# Reshaping a minibinder against a phage tail assembly protein

The binder covers a largely helical face of a phage tail assembly protein from Bacillota. Methionine and leucine side chains form a nonpolar patch there, bordered by lysines, arginines and aspartates, with loops running alongside. The binder, 76 residues long, meets this surface with its first and second helices.

Target sequence, possibly one domain of the protein: MPDADTTEVKHEVQIINPNNILHLSKPLRNGNEELIFDWDKITGYNLIACERAAKKKDPSIMVPSLSQSYQAMVAGLAANVRYDDICGMGARDFSAACLMAQNFLLGNAET

Starting binder: SIDEIRFAVNMLELDIDAFLDDLEDEVLREGAEQGKGPSGPSVAARLAAIERMEREVSRIFDEIKDELDREEARQQ

Backbone model:
Amino acid sequence: MPDADTTEVKHEVQIINPNNILHLSKPLRNGNEELIFDWDKITGYNLIACERAAKKKDPSIMVPSLSQSYQAMVAGLAANVRYDDICGMGARDFSAACLMAQNFLLGNAET
Amino acid sequence: SIDEIRFAVNMLELDIDAFLDDLEDEVLREGAEQGKGPSGPSVAARLAAIERMEREVSRIFDEIKDELDREEARQQ
Repeated sequence: MPDADTTEVKHEVQIINPNNILHLSKPLRNGNEELIFDWDKITGYNLIACERAAKKKDPSIMVPSLSQSYQAMVAGLAANVRYDDICGMGARDFSAACLMAQNFLLGNAET
Repeated sequence: SIDEIRFAVNMLELDIDAFLDDLEDEVLREGAEQGKGPSGPSVAARLAAIERMEREVSRIFDEIKDELDREEARQQ
């Protein structure tokens, strides 16, 4: 497993894939105990489709990247897991998956 | 590949769920414009048809997911 984090960070925090693996407190239906996110396969077309779908469920969404419905849809696509299975996770696992999608969405937005 | 098919299926499921939600809202809006509430016979029948479609869609995607899981395991 290559570790690509070789930037000159001085505080010596070892960040072991914190943005692409979520360890679940309860396995999914298929027995998987973790979600593995492949953020690199998410395209702008995928984000636009998720925005459309999230807004149909909640028309009041103003900023999709901050909506948990949108975040859960993006997380599901990145982990190759159905949206309903993301939503059916325990609340802490769900919130963690949404937060990881949020970090992906906002981290890419700075430049 | 199985991963690519699974990804496309998950995208399609999102689109269909959103379409069915929109269809339900349209049925309710059209009924209200005609002075018919959700319990009126024609509105209730259309809502019930949408609900049957929602259940059938969910069942179909469950079956597709199970088949994709079996195919993936066969090649592992």

All structures and binding effects here are inferred by computation, not observed in experiments. Each mutant is built on the running best, initially the starting binder, and compared with it.

## 1. Glu13 to Trp and Phe61 to Trp

On the binder's first helix, Glu13 forms a salt bridge with the target's Arg82, close to its Asp84. Phe61, on the second helix, only grazes Arg82. Changing both to Trp is predicted to impair binding severely, and no reliable complex emerges. The lost charge pair or the added bulk could be responsible, but the two substitutions cannot be separated.

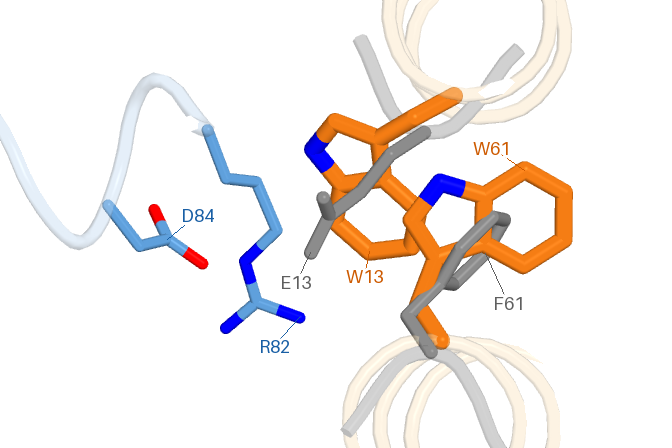
Glu13 to Trp and Phe61 to Trp near Arg82 and Asp84, with old side chains gray, new ones orange and target residues blue. These views use one predicted model apiece and draw its polar contacts as dashes; some don't hold up in repeat predictions, and the text doesn't count them.

## 2. Asp3 to His

Asp3, near the start of the first helix, makes a backbone hydrogen bond to the target's loop residue Asn80. The His mutant is expected to be a much weaker binder, and its placement is uncertain. Histidine has the same backbone, so that bond does not explain the result.

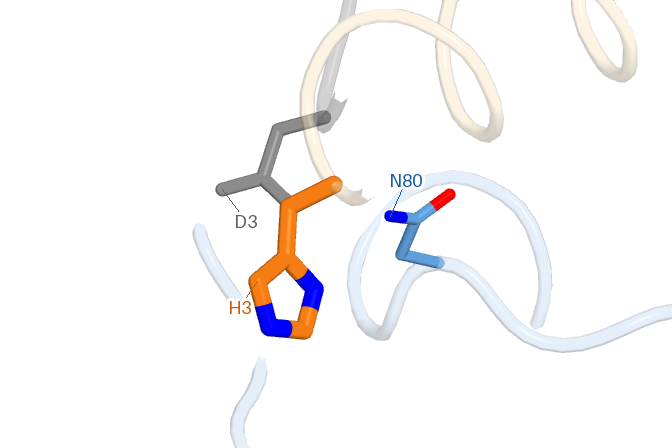
Asp3 to His beside the target's Asn80.

## 3. Phe7 to Leu

Phe7, on the first helix, rests against the target's Lys41, Ile42, Asn46 and Leu77, and makes a backbone hydrogen bond to Asn80. Leu here is predicted to impair binding greatly, leaving no trustworthy arrangement. Although nonpolar, leucine may be too small to cover the surface that the flat ring spans.

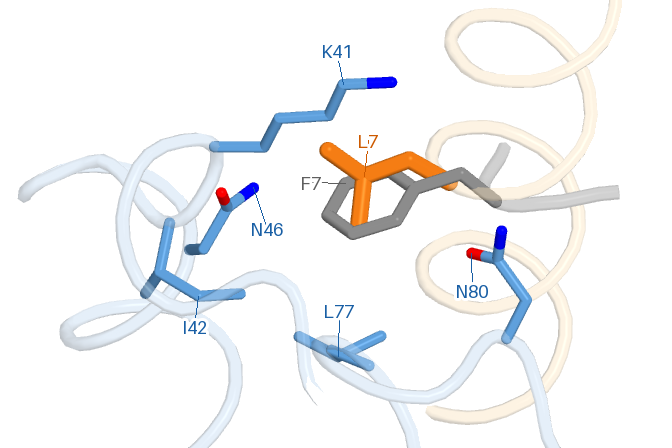
Phe7 to Leu among the target's Lys41, Ile42, Asn46, Leu77 and Asn80.

## 4. Leu14 to Tyr

Further along that helix, Leu14 sits against the target's Met73, Leu77 and Tyr83. With Tyr, predicted binding is about the same. The ring keeps those neighbors, reaches Cys50 and Ala53, and hydrogen-bonds to the backbone of Met73, while the binder's Asn10 loses touch with Arg82. The site apparently accommodates a larger residue without rewarding it, and Leu stays for now.

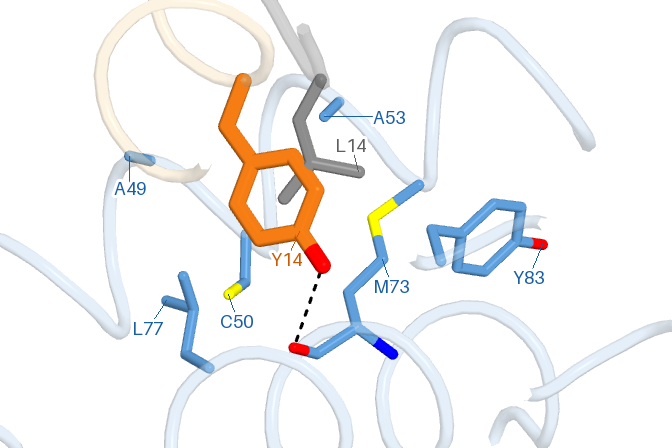
Leu14 to Tyr near the target's Cys50, Ala53, Met73, Leu77 and Tyr83.

## 5. Arg6 to His

Arg6, on the first helix, lies against the target's Asn80. Substituting His is expected to give a weaker binder, which cannot be placed with confidence. A short, rigid imidazole may fail to follow the loop as a long, flexible arginine can.

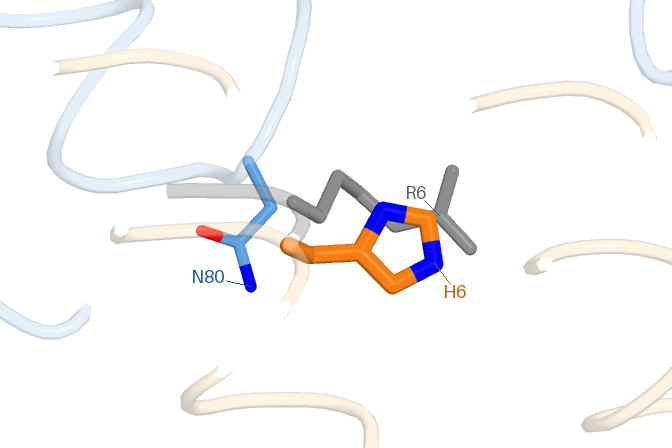
Arg6 to His beside the target's Asn80.

## 6. Ala18 to Glu

Ala18, on the first helix, touches the target's Ala53. The change to Glu is predicted to improve binding, and this mutant becomes the running best.

Glu18 lies along the target's Arg52, Ala53 and Lys56, forming a salt bridge with Arg52. A long acidic side chain probably suits this basic stretch, offering both contact area and opposite charge. Elsewhere, the binder's Asp62 gains a salt bridge with Arg29, and its Asn10 leaves Arg82.

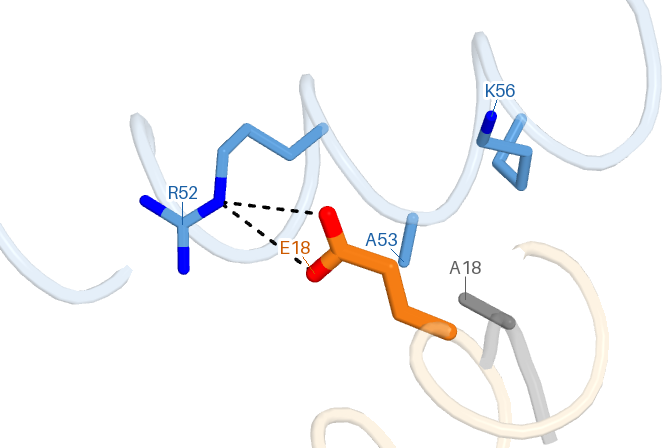
Ala18 to Glu near the target's Arg52, Ala53 and Lys56.

## 7. Phe7 to His

Phe7, seated against the target's Lys41, Ile42, Asn46 and Leu77, now becomes His. A much weaker binder is expected, with no dependable model of the complex. Histidine is aromatic but smaller and more polar. Taken with the Leu mutant, this suggests that the site needs both size and nonpolar character.

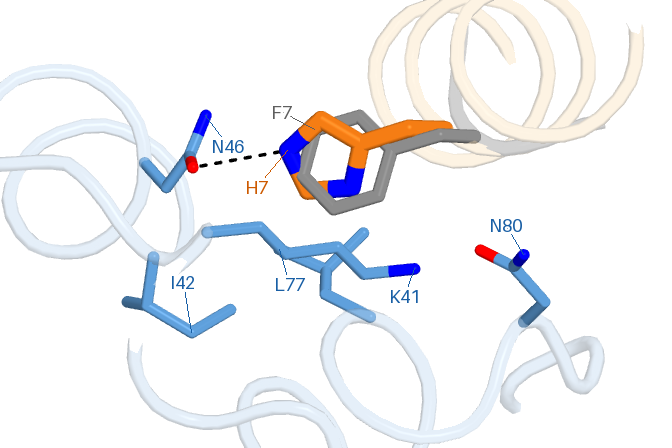
Phe7 to His among the target's Lys41, Ile42, Asn46, Leu77 and Asn80.

## 8. Ser58 to Asn

Ser58, on the second helix, just brushes the target's Arg82 and Asp84. Asn leaves predicted binding essentially unchanged and is not kept. Its amide hydrogen-bonds to Arg82, but such a bond may merely replace one made with water.

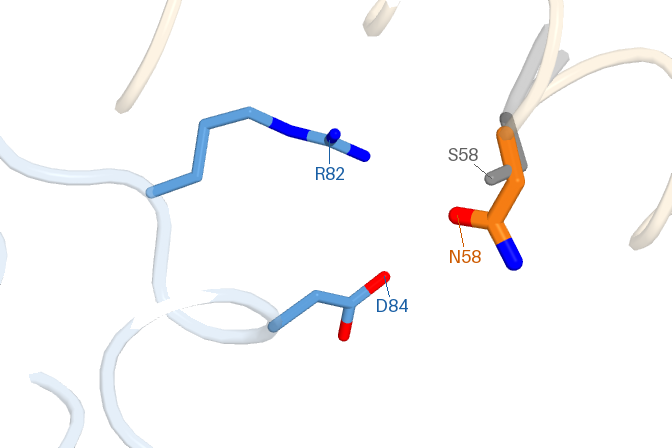
Ser58 to Asn near the target's Arg82 and Asp84.

## 9. Asp3 to Arg

Asp3, with its backbone bond to the target's Asn80, is replaced by Arg. This is predicted to impair binding sharply, and the binder's position becomes unreliable. Both Arg and His remove a negative charge near the helix's amino terminus, where acids tend to be stabilizing. That could explain both results, though the contacts do not establish it.

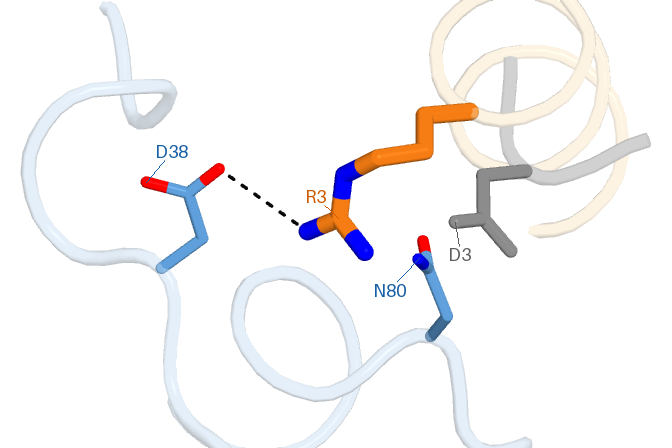
Asp3 to Arg near the target's Asp38 and Asn80.

## 10. Leu14 to Ile and Lys65 to Asp

Leu14, against the target's Met73, Leu77 and Tyr83, becomes Ile. Lys65, which lies against the target's Arg82 from the second helix, becomes Asp. The mutant is expected to be a stronger binder, and both substitutions enter the running best.

Ile14 keeps Met73 and Leu77 but loses Tyr83. Asp65 still touches Arg82, though it is near the target's like-charged Asp85. The binder's Asn10 regains Arg82 and its Met11 reaches Ala49, while its Asp21 and Asp25 lose their contacts with Lys56. The helix may seat better, or Arg82 may prefer losing a positive neighbor; neither substitution can be credited alone.

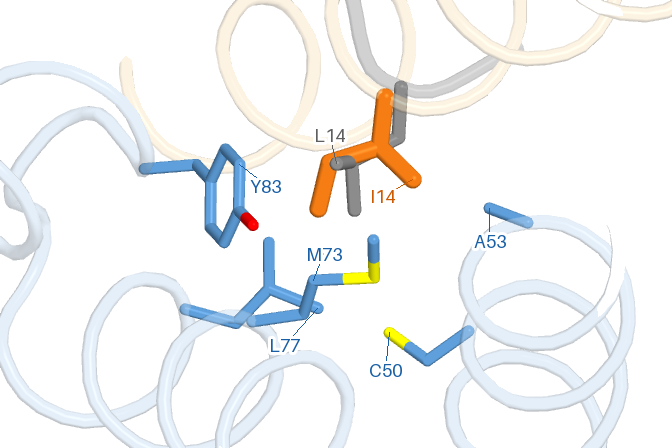
Leu14 to Ile near the target's Cys50, Ala53, Met73, Leu77 and Tyr83.

## 11. Ile14 to Pro

Ile14 touches the target's Met73 and Leu77 from within the first helix. With Pro in its place, a far weaker binder is expected, and no convincing complex forms. Proline cannot donate a backbone hydrogen bond, so it probably distorts the helix where Leu, Tyr and Ile all fit.

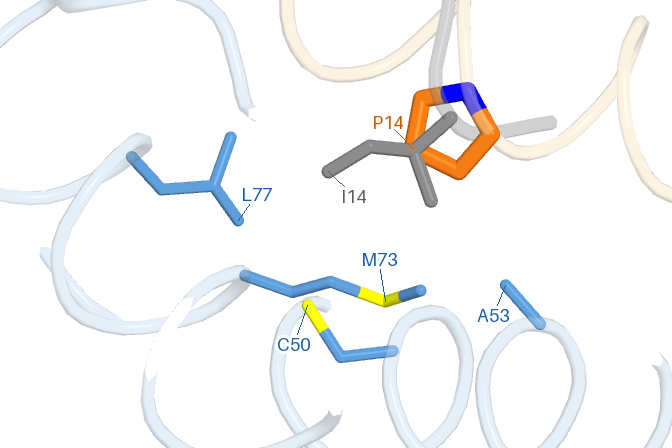
Ile14 to Pro near the target's Cys50, Ala53, Met73 and Leu77.

## 12. Glu18 to Val and Asp65 to Met

Glu18, bridging to the target's Arg52 and touching Ala53 and Lys56, becomes Val, while Asp65, against the target's Arg82, becomes Met. Together they are predicted to impair binding.

Val18 retains contact with Arg52 and Ala53 but loses the salt bridge and Lys56; Met65 still meets Arg82. The binder's Phe7 also loses its bond to Asn80. Removing the acid at 18 is a plausible cause, but this pair does not isolate it.

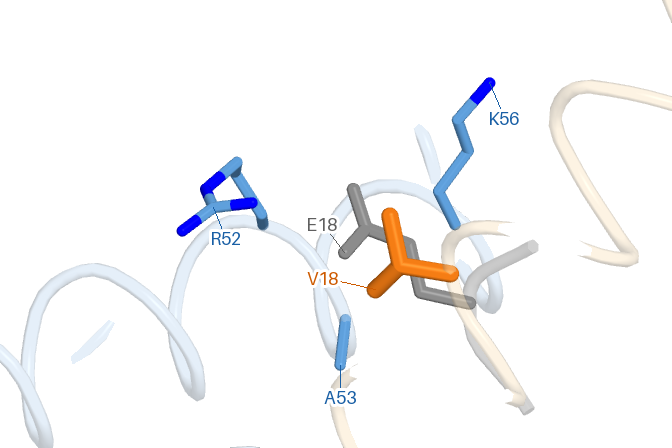
Glu18 to Val near the target's Arg52, Ala53 and Lys56.

## 13. Asp65 to Phe

Asp65, touching the target's Arg82 and close to its Asp85, changes alone to Phe. Predicted binding hardly moves, so Asp remains. The ring also rests on Arg82, while the binder's Asn10 shifts toward Leu77 and the backbone of Val81. Position 65 evidently need not be acidic, which points toward position 18 in the previous mutant.

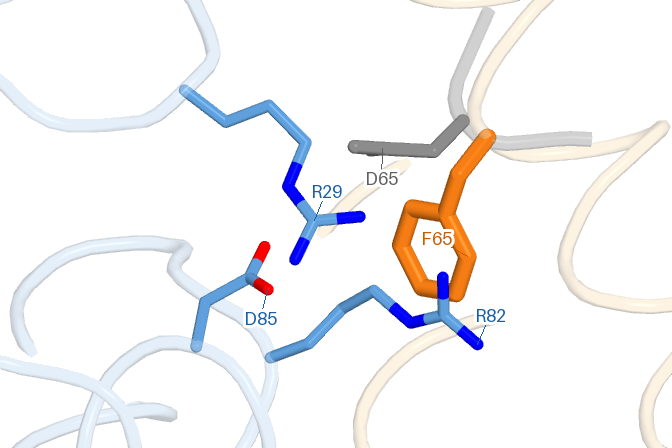
Asp65 to Phe near the target's Arg29, Arg82 and Asp85.

## 14. Asp21 to Glu

Asp21, on the first helix, forms a salt bridge with the target's Lys57. The Glu mutant is expected to bind about equally well and is not adopted. It keeps the bridge and lies against Lys56 and Lys57, but the binder's Asp17 loses its own bridge to Lys57, and Phe7 its bond to Asn80. Gains and losses may cancel.

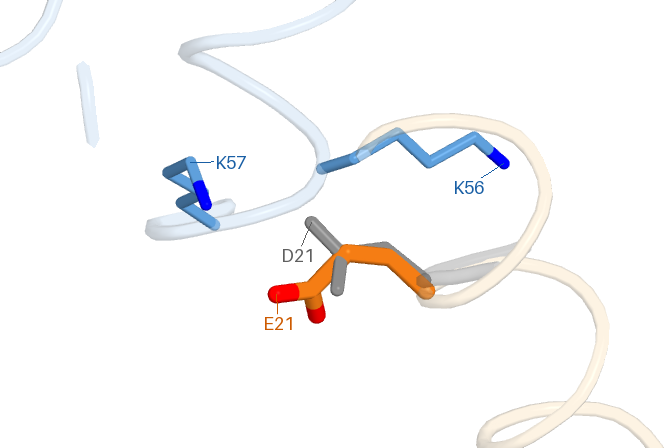
Asp21 to Glu beside the target's Lys56 and Lys57.

## 15. Asp25 to Leu

Asp25, late in the first helix, has only marginal contact with the target's Lys56. Leu is predicted to improve binding and joins the running best.

Leu25 settles against Lys56, and the binder's Glu18 gains a salt bridge with that same lysine. Lysine has a hydrocarbon stem beneath its charged tip, so leucine may cover the stem while glutamate pairs with the charge.

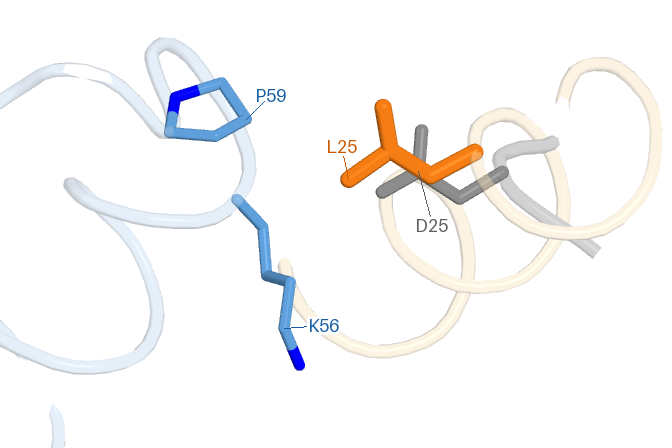
Asp25 to Leu near the target's Lys56 and Pro59.

## 16. Asn10 to Ile and Glu18 to Phe

Asn10, on the first helix against the target's Arg82, becomes Ile. Glu18, now bridging to the target's Arg52 and Lys56, becomes Phe. The result is expected to be a weaker binder.

Ile10 spreads across Leu77, Asn80, Val81 and Arg82. Phe18 keeps glutamate's neighbors but cannot form salt bridges, and the Phe7–Asn80 and Asp17–Lys57 links also disappear. Losing the charge at 18 again seems a likely cause, although Ile10 could contribute.

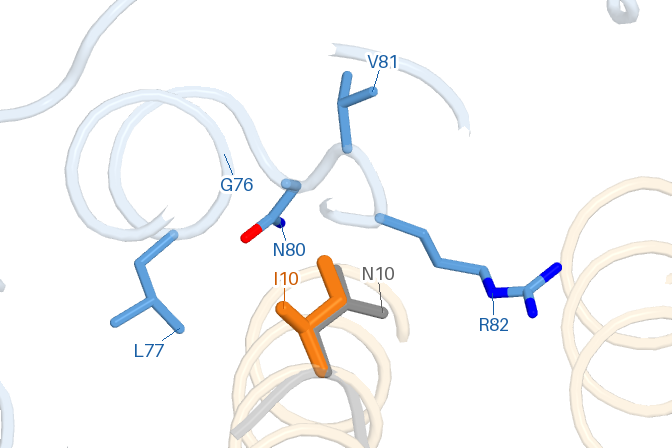
Asn10 to Ile near the target's Gly76, Leu77, Asn80, Val81 and Arg82.

## 17. Ser58 to Asn

Ser58, still barely reaching the target's Arg82 and Asp84, is changed to Asn in the updated running best. Once more, no appreciable change in binding is predicted. The hydrogen bond to Arg82 reappears and seemingly adds little, so Ser stays.

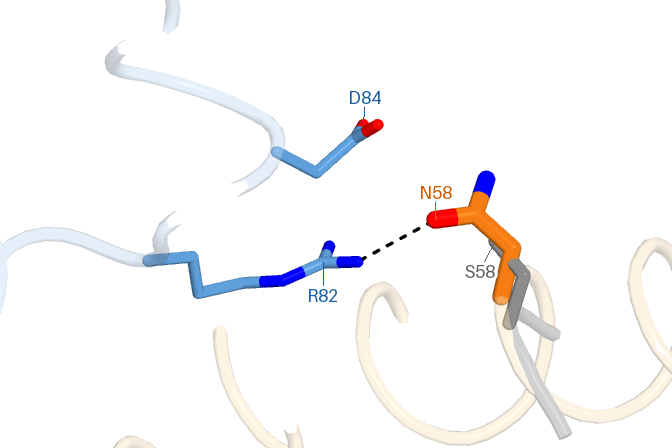
Ser58 to Asn beside the target's Arg82 and Asp84.

## 18. Asp62 to Arg

Asp62, on the second helix, forms a salt bridge with the target's Arg82. Reversing its charge with Arg is expected to make a stronger binder, which becomes the running best.

Arg62 lies against the target's Arg29 and bridges to Asp85, despite being near the positive charges of Arg29 and Arg82. Its longer reach may find contacts that outweigh the repulsion.

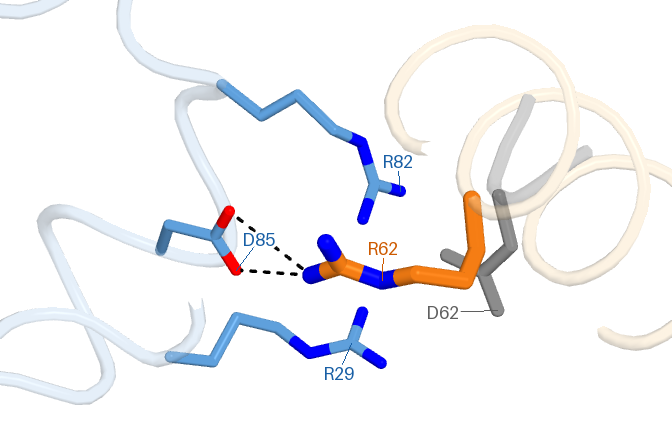
Asp62 to Arg among the target's Arg29, Arg82 and Asp85.

## 19. Arg62 to Lys

Arg62, resting on the target's Arg29 and paired with its Asp85, becomes Lys. Predicted binding is comparable, and Arg is retained. Lys62 keeps the Arg29 contact but lacks the salt bridge, while the binder's Ser58 gains a hydrogen bond to Asp84. The bridge therefore seems dispensable; length and positive charge are what the two residues share.

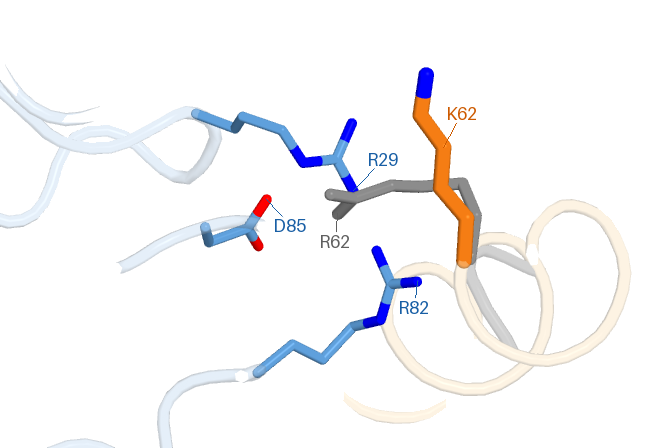
Arg62 to Lys among the target's Arg29, Arg82 and Asp85.

## What this target wants from a binder

The overall best is mutant 18, which carries Leu14 to Ile, Ala18 to Glu, Asp25 to Leu, Asp62 to Arg and Lys65 to Asp. It is expected to be a much stronger binder than the starting design, and its interface is modelled with confidence.

Final binder: SIDEIRFAVNMLEIDIDEFLDDLELEVLREGAEQGKGPSGPSVAARLAAIERMEREVSRIFREIDDELDREEARQQ

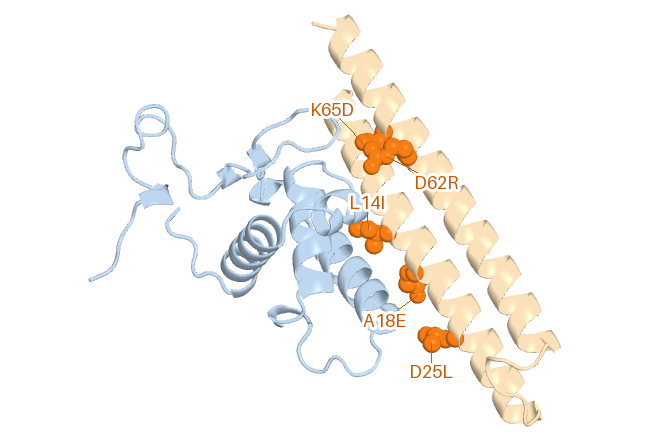
The final complex, with the target pale blue, the binder pale orange and side chains that differ from the start shown as orange spheres.

The predictions favor an intact first helix presenting Phe7, Met11 and a nonpolar residue at 14 to the patch around the target's Leu77. They also favor keeping the binder's Asp3 and Arg6 beside the target's Asn80.

Along the target's Arg52, Lys56 and Lys57, they favor an acid at binder position 18, accompanied in the final model by Asp17, Asp21 and Asp22, with Leu25 against Lys56. On the second helix, a long basic residue at 62 is preferred, while 58 and 65 tolerate the single substitutions tried. The binder's Glu13 and Asp66 pair with the target's Arg82 and Arg29, though neither is tested alone.

The predictions argue against smaller or more polar residues at 7, proline at 14, His or Arg at 3, His at 6, and tryptophans at 13 and 61 together. Nonpolar replacements for Glu18 also look unfavorable, although they appear only in double mutants.